Recognition of a barstar-like domain by a helical minibinder

A loop tryptophan, offering a broad aromatic ring close to a pair of aspartates, is the most distinctive residue of this site. The target is a barstar (barnase inhibitor) domain-containing protein from Thermomonosporaceae, and its partner is a designed minibinder of 74 residues. All structures and effects on binding described here are computed, not measured.

Target sequence: MDELLTERLRPGVYQWRAVPASGAVGGGGWAGRAEEAGWRAFHLDGRRVRDKEAFLRLCAEVFAFPEWFGGNWDALEDCLADLSWAPARAGYVVLYESWAELAEADQCSFRTVLDVFADAVEAWRDTPTPMTVLLPSVGVEVAGVPRLA

Starting binder: GLSDEEIYREYAEINQEIREIYYESGDEKLDEILKKLKEIAKKMRKARSEEERREVLKEAREAYRELLEELRRR

Structure prediction before any mutation:
Amino acid sequence: MDELLTERLRPGVYQWRAVPASGAVGGGGWAGRAEEAGWRAFHLDGRRVRDKEAFLRLCAEVFAFPEWFGGNWDALEDCLADLSWAPARAGYVVLYESWAELAEADQCSFRTVLDVFADAVEAWRDTPTPMTVLLPSVGVEVAGVPRLA
Amino acid sequence: GLSDEEIYREYAEINQEIREIYYESGDEKLDEILKKLKEIAKKMRKARSEEERREVLKEAREAYRELLEELRRR
Repeated sequence: MDELLTERLRPGVYQWRAVPASGAVGGGGWAGRAEEAGWRAFHLDGRRVRDKEAFLRLCAEVFAFPEWFGGNWDALEDCLADLSWAPARAGYVVLYESWAELAEADQCSFRTVLDVFADAVEAWRDTPTPMTVLLPSVGVEVAGVPRLA
Repeated sequence: GLSDEEIYREYAEINQEIREIYYESGDEKLDEILKKLKEIAKKMRKARSEEERREVLKEAREAYRELLEELRRR
């Protein structure tokens, strides 16, 4: 998180071993610190997300998508590359907690989610407000997703 | 002129209005206008100055005018 906020981390989709010494995984304050630095923070709580429809509903709620959002992968990608209703001064950070629920229950949708996030990151690359997506994990890793150093 | 905040607010309103009309109509004749809006959105994401954002807003206004003209032909 701090490396992202100080621009020492290249924007991307990263997995991250979020086992803090105090036990506060995705705990209070991270969003507030990000927003104080001019970043727009989005927290996807995936604990109850086990299929495509649940994921899209969560995104619509968390990203505050307009009412015309059609609830499909193409619409999600389009909205993530827009976000005109949720501007940021420095960039966007998305924290997807408990992503393993979807990965275990609907592997194809989870791979599509990773593709959509990768496309969104690329849409914002080399802009004044880049996007980074973080996948905190506890003992489970995602193939092909780089880890934070 | 408009402040940077006002430029972005107007752009966001135009962007959302065009998308709303497009998706509510389901009319494929509007596909080219949506495609143009997506290119304008890309320019807005990449803009690094108030002047650049003002120019993107002008493009968005033109796209909106084109949409309204297309709807009038119906």

On the binder's first helix, R19 and Y23 lie against that tryptophan, target W68. R19 also forms salt bridges with target D78 and D82, and Y23 hydrogen-bonds to D78. Binder N15 hydrogen-bonds to target D82 and S84, while binder A12 rests against S84. Binder R45, on the second helix, meets target A81, A123 and W124, and R48 in the following loop reaches target D126 and P128. Each mutant is made from and compared with the incumbent, the best design so far.

1. Under R19S, predicted affinity for the target falls steeply. Serine is too short to cover target W68 and has no charge to offer D78 and D82. The mutant cannot be placed reliably on the target, probably for want of these interactions, and the starting design remains the incumbent.

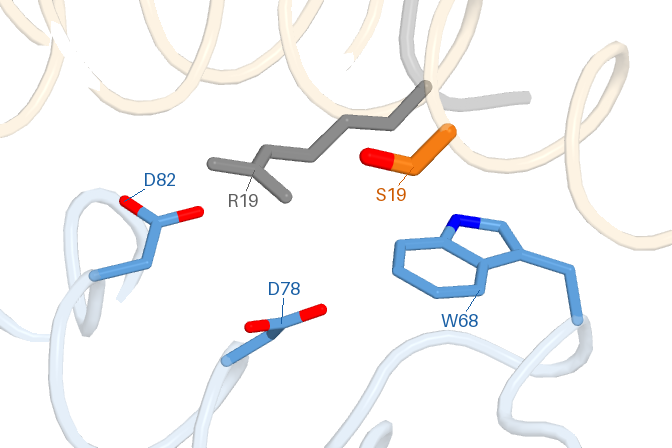
R19S beside target W68, D78 and D82, with the old side chain in gray, the new one in orange and target residues in blue. The close-ups each come from a single predicted structure, whose polar contacts are dashed; the text follows the consensus of the predictions, so the two can differ.

2. Mutant R45Q has lower predicted affinity than the incumbent and is set aside. The arginine hydrogen-bonds to the backbone of target A81 and A123 and leans on W124. Glutamine can also donate hydrogen bonds, but it is shorter and neutral and may not span this gap. No dependable binding geometry emerges.

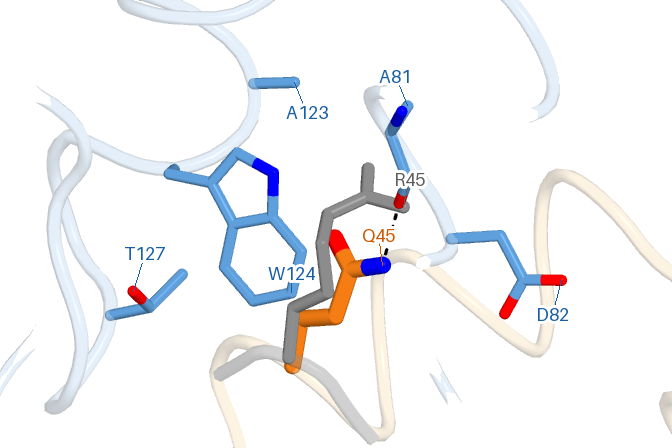
R45Q among target A81, D82, A123, W124 and T127.

3. If E20K is engineered into the binder, the target is expected to find it a much tighter partner. The glutamate on the first helix only grazes target W68, whereas the lysine settles against it. A cation plausibly suits both the aromatic ring and its acidic surroundings. This mutant becomes the incumbent.

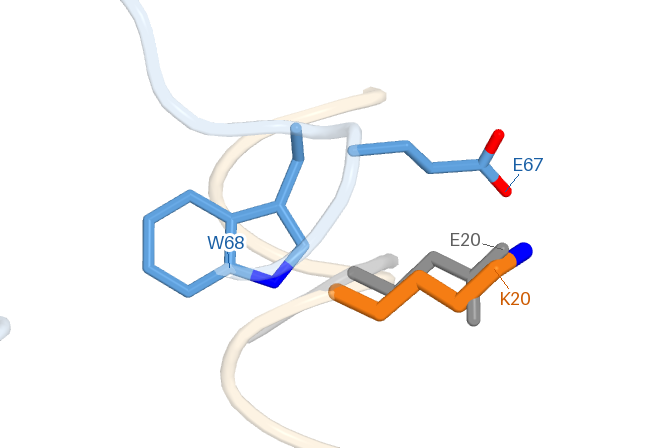
E20K next to target E67 and W68.

4. According to the model, Y23R greatly lowers affinity. The tyrosine lies against target W68 and hydrogen-bonds to D78, and with arginine in its place the complex is poorly defined. Added positive charge apparently cannot stand in for the shape of the phenol ring, so Y23 stays.

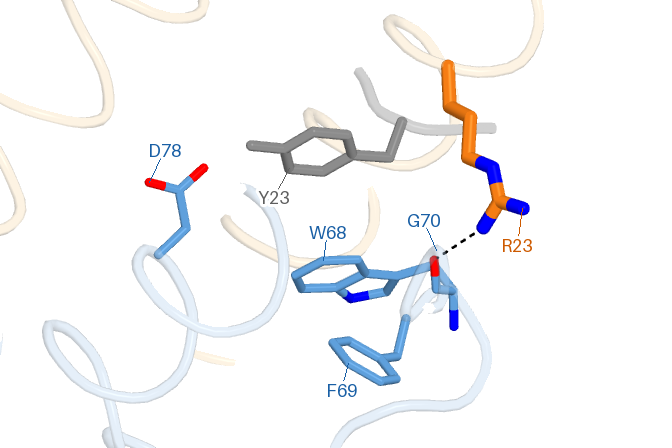
Y23R with target W68, F69, G70 and D78.

5. With K38D, computed affinity drops sharply. The lysine, on the second helix, forms a salt bridge with target D78 in the incumbent. Aspartate would turn that attraction into repulsion, which may explain why the mutant finds no settled position on the target. K38 is retained.

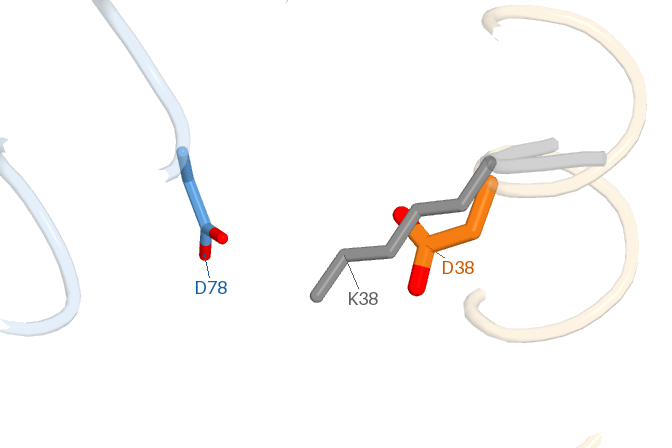
K38D and target D78.

6. The mutant combining A12S and Q16L ranks far below the incumbent in predicted affinity and is dropped. On the first helix, S12 meets target S84 more fully than alanine does, and binder Y11 joins it there. Q16 hydrogen-bonds to target S84 and touches W85, whereas L16 gives up the bond and spreads over P66, W68 and W85. The lost polar interaction may outweigh the extra packing, but the replacements cannot be judged separately.

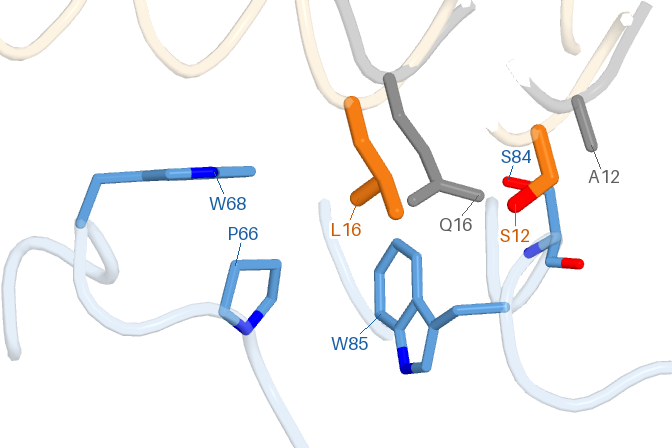
Q16L and A12S near target P66, W68, S84 and W85.

7. If E28Y and R48S are introduced together, the binder is predicted to be a much looser partner, and neither is kept. Position 28, on the second helix, has no lasting contact with the target before or after. Serine at 48 loses the arginine's hydrogen bond to the target D126 backbone and its contact with P128, making this the likelier source of the decline.

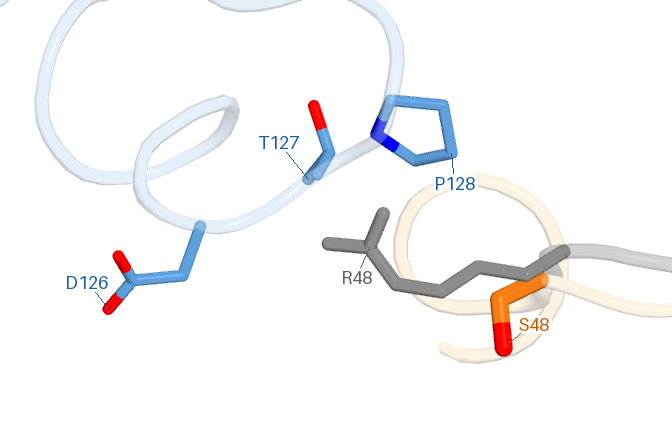
R48S beside target D126, T127 and P128.

8. The model indicates that R19F with E24L strongly reduces affinity. F19 lies against target W68 and D78, L24 turns a glancing contact with W68 into a firm one, and binder Y23 gains target A75. Yet the incumbent's salt bridge from R19 to target D82 is gone. Nonpolar contact seems a poor exchange for charge pairing here, and the incumbent stands.

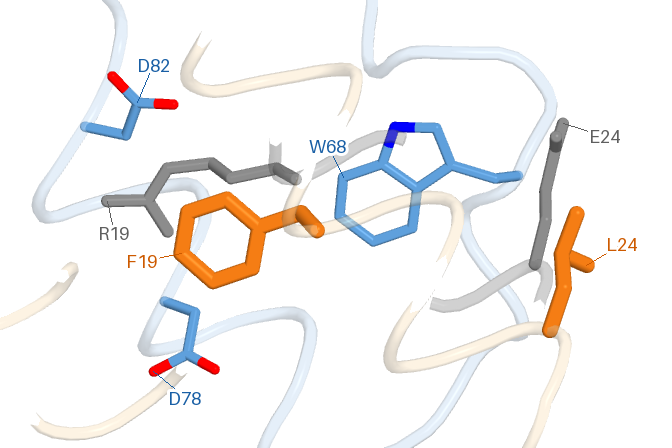
R19F and E24L with target W68, D78 and D82.

9. Under R19E, modelled affinity goes down by a wide margin. The arginine rests on target W68 and pairs with D82, and glutamate would bring a negative charge to the same acidic patch. Repulsion is a reasonable explanation, although no trustworthy arrangement of the complex is available to show it. The replacement is discarded.

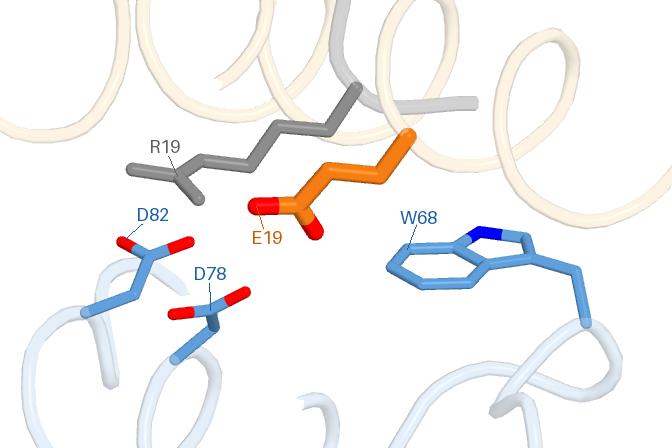
R19E near target W68, D78 and D82.

10. Mutant R45D falls far short of the incumbent in predicted affinity and is rejected. The backbone carbonyls of target A81 and A123 can accept hydrogen bonds from arginine, but a carboxylate has none to donate. Aspartate probably also lacks the length to reach target W124. How this mutant would sit is uncertain.

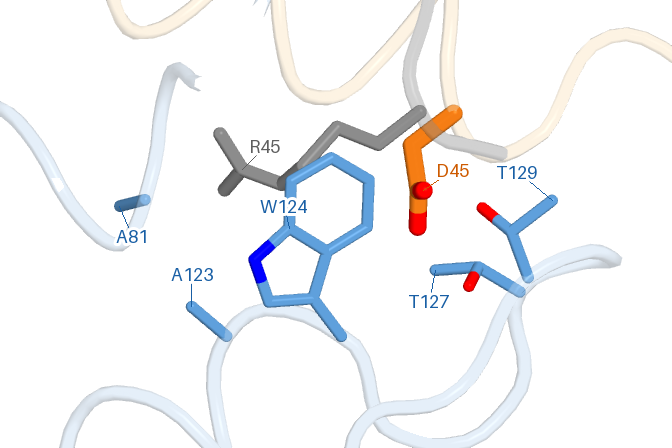
R45D, overlaid on the earlier design's pose, with target A81, A123, W124, T127 and T129.

11. If the binder carries N15K and R48D, the target is expected to hold it far more loosely. The replacements remove the asparagine that bonds to target D82 and S84 and the arginine that engages target D126 and P128. No reliable complex is obtained, and either change could be responsible. Both original residues stay.

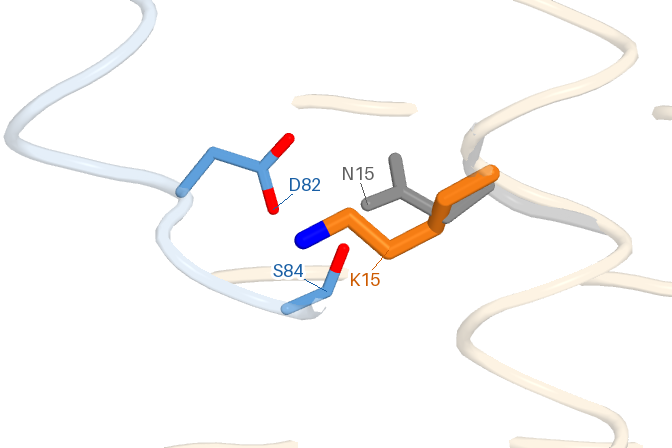
N15K, superimposed on the earlier design's pose, beside target D82 and S84.

12. By the model's estimate, Y23A with R45E lowers affinity severely. Alanine lacks the ring and hydroxyl that meet target W68 and D78, while glutamate cannot donate hydrogen bonds to the backbone of target A81 and A123. The binder's placement is unresolved, as is the separate cost of each replacement, and the incumbent is unchanged.

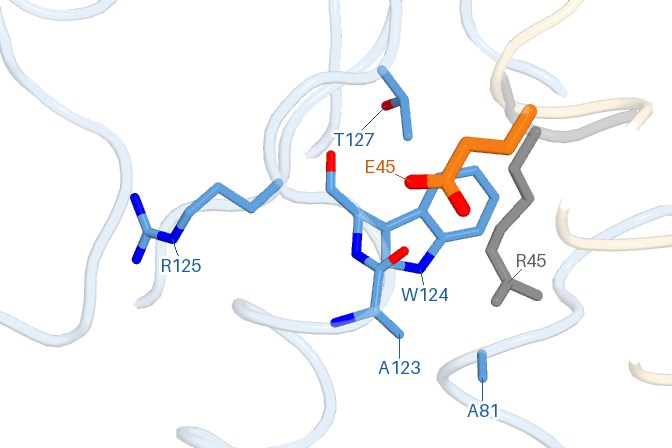
R45E, laid onto the earlier design's pose, among target A81, A123, W124, R125 and T127.

13. Under R19V and R45Y together, predicted affinity declines steeply, and the pair is set aside. Valine cannot reproduce the salt bridge to target D82. Tyrosine might in principle lie against target W124, but its rigid ring seems unlikely to mimic arginine's bonds to the A81 and A123 backbone. The model offers no convincing geometry against which to check this.

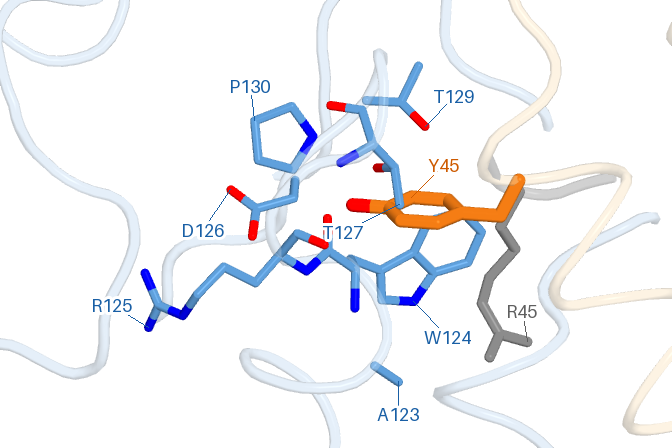
R45Y, overlaid on the earlier design's pose, near target A123, W124, R125, D126 and T127.

14. The mutant bearing K46R and R48K shows lower computed affinity than the incumbent and is not adopted. At the end of the second helix, K46 only brushes target R125 through P128, whereas R46 hydrogen-bonds to the R125 backbone. K48, however, merely skims target D126, losing the arginine's backbone bond and its contact with P128. Net charge is conserved, which suggests that the placement of the guanidinium group matters.

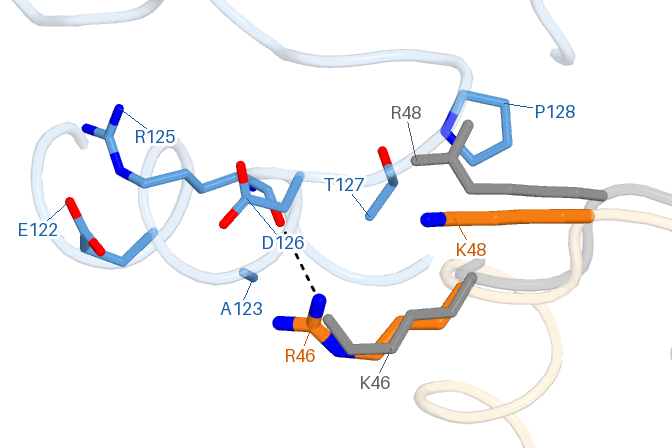
K46R and R48K along target E122, A123 and R125 through P128.

15. If Q16N and L34F are built in, the binder is predicted to be a tighter partner. The shorter amide at 16 trades contacts with target S84 and W85 for a hydrogen bond to W68. On the second helix, F34 just reaches target D78, where leucine makes no persistent contact. Binder Y8 gains target S84, and the salt bridge from binder K38 to D78 disappears, so that bridge appears dispensable. The gain cannot be assigned to either replacement alone, and both enter the new incumbent.

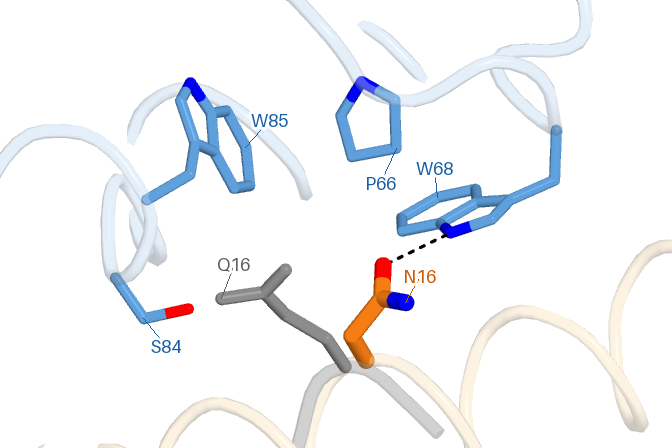
Q16N with target P66, W68, S84 and W85.

16. In the model, K20E with A41R weakens binding greatly, and neither is carried forward. A41, on the second helix, has no stable target contact, whereas R41 pairs with target D78 and presses on D82. E20 still touches target W68, binder R19 gains a bridge to D78, and binder Y11 meets target S84. However, binder N15 loses its hydrogen bonds to D82 and S84, and Y23 its bond to D78. The bulky arginine may disturb this network, though undoing the favorable E20K could itself explain the decline.

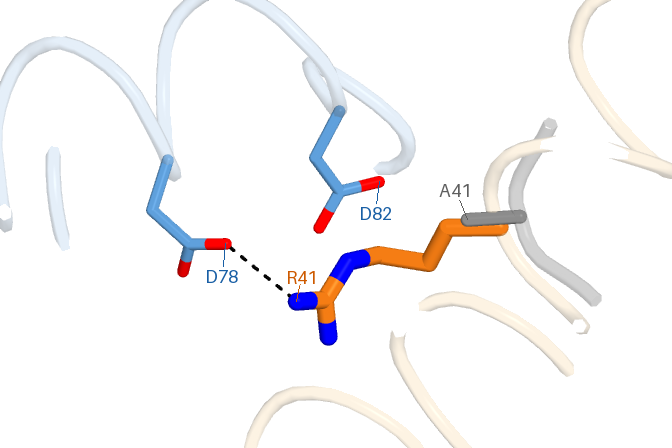
A41R beside target D78 and D82.

17. Under G1S and A41V, predicted affinity goes up, and the mutant becomes the incumbent. The binder's first residue makes no sustained target contact in either form. Valine at 41 reaches target D82, which alanine does not, perhaps filling a small gap without crowding its neighbors. It is the more plausible contributor, although it is not tested alone.

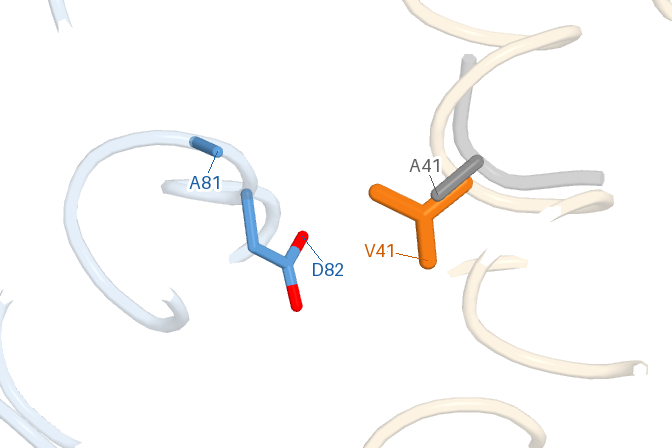
A41V next to target A81 and D82.

18. The model predicts that A12L with R19I lowers affinity substantially, so the incumbent holds. L12 keeps the contact with target S84 and adds W85. I19 still lies against target W68 but forfeits the salt bridges to D78 and D82. The binder shifts, and its N15 loses the hydrogen bond to S84. Lost charge pairing fits the other results at position 19, though the larger leucine may contribute.

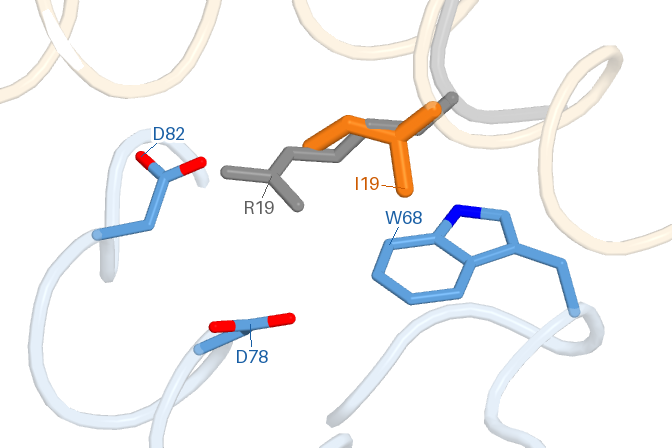
R19I with target W68, D78 and D82.

The best design overall is mutant 17, which carries G1S, Q16N, E20K, L34F and A41V. Its predicted binding is far better than that of the starting design, and its interface is modelled with confidence.

Final binder: SLSDEEIYREYAEINNEIRKIYYESGDEKLDEIFKKLKEIVKKMRKARSEEERREVLKEAREAYRELLEELRRR

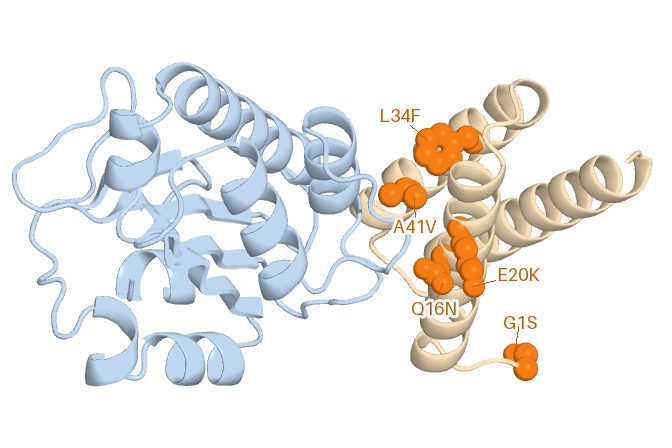
The whole final complex, with the target in pale blue, the binder in pale orange and side chains that differ from the start as orange spheres.

The predictions favor a binder that surrounds target W68 while complementing the neighboring aspartates. On the first helix, this means arginine at 19, which both covers the tryptophan and pairs with target D78 and D82, flanked by lysine at 20 and tyrosine at 23 against the same ring. Asparagine at 15 bonds to target D82 and S84, while Y8 and a small A12 rest against S84. Asparagine at 16, bonded to target W68, and a compact valine at 41, against target D82, also belong to the favored design, although each is supported only as half of a paired replacement.

At the other part of the site, the predictions favor long hydrogen-bond donors directed at the target backbone: arginine at binder position 45 for target A81 and A123, alongside W124, and arginine at 48 for target D126, alongside P128. They disfavor acidic residues at binder positions 19, 20, 38 and 45, and every mutant that gives up R19, R45 or R48 is predicted to bind less well. Positive charge appears useful only where the side chain also fits, as Y23R suggests, and extra nonpolar contact is best avoided when it costs the polar interactions with target D78, D82 or S84.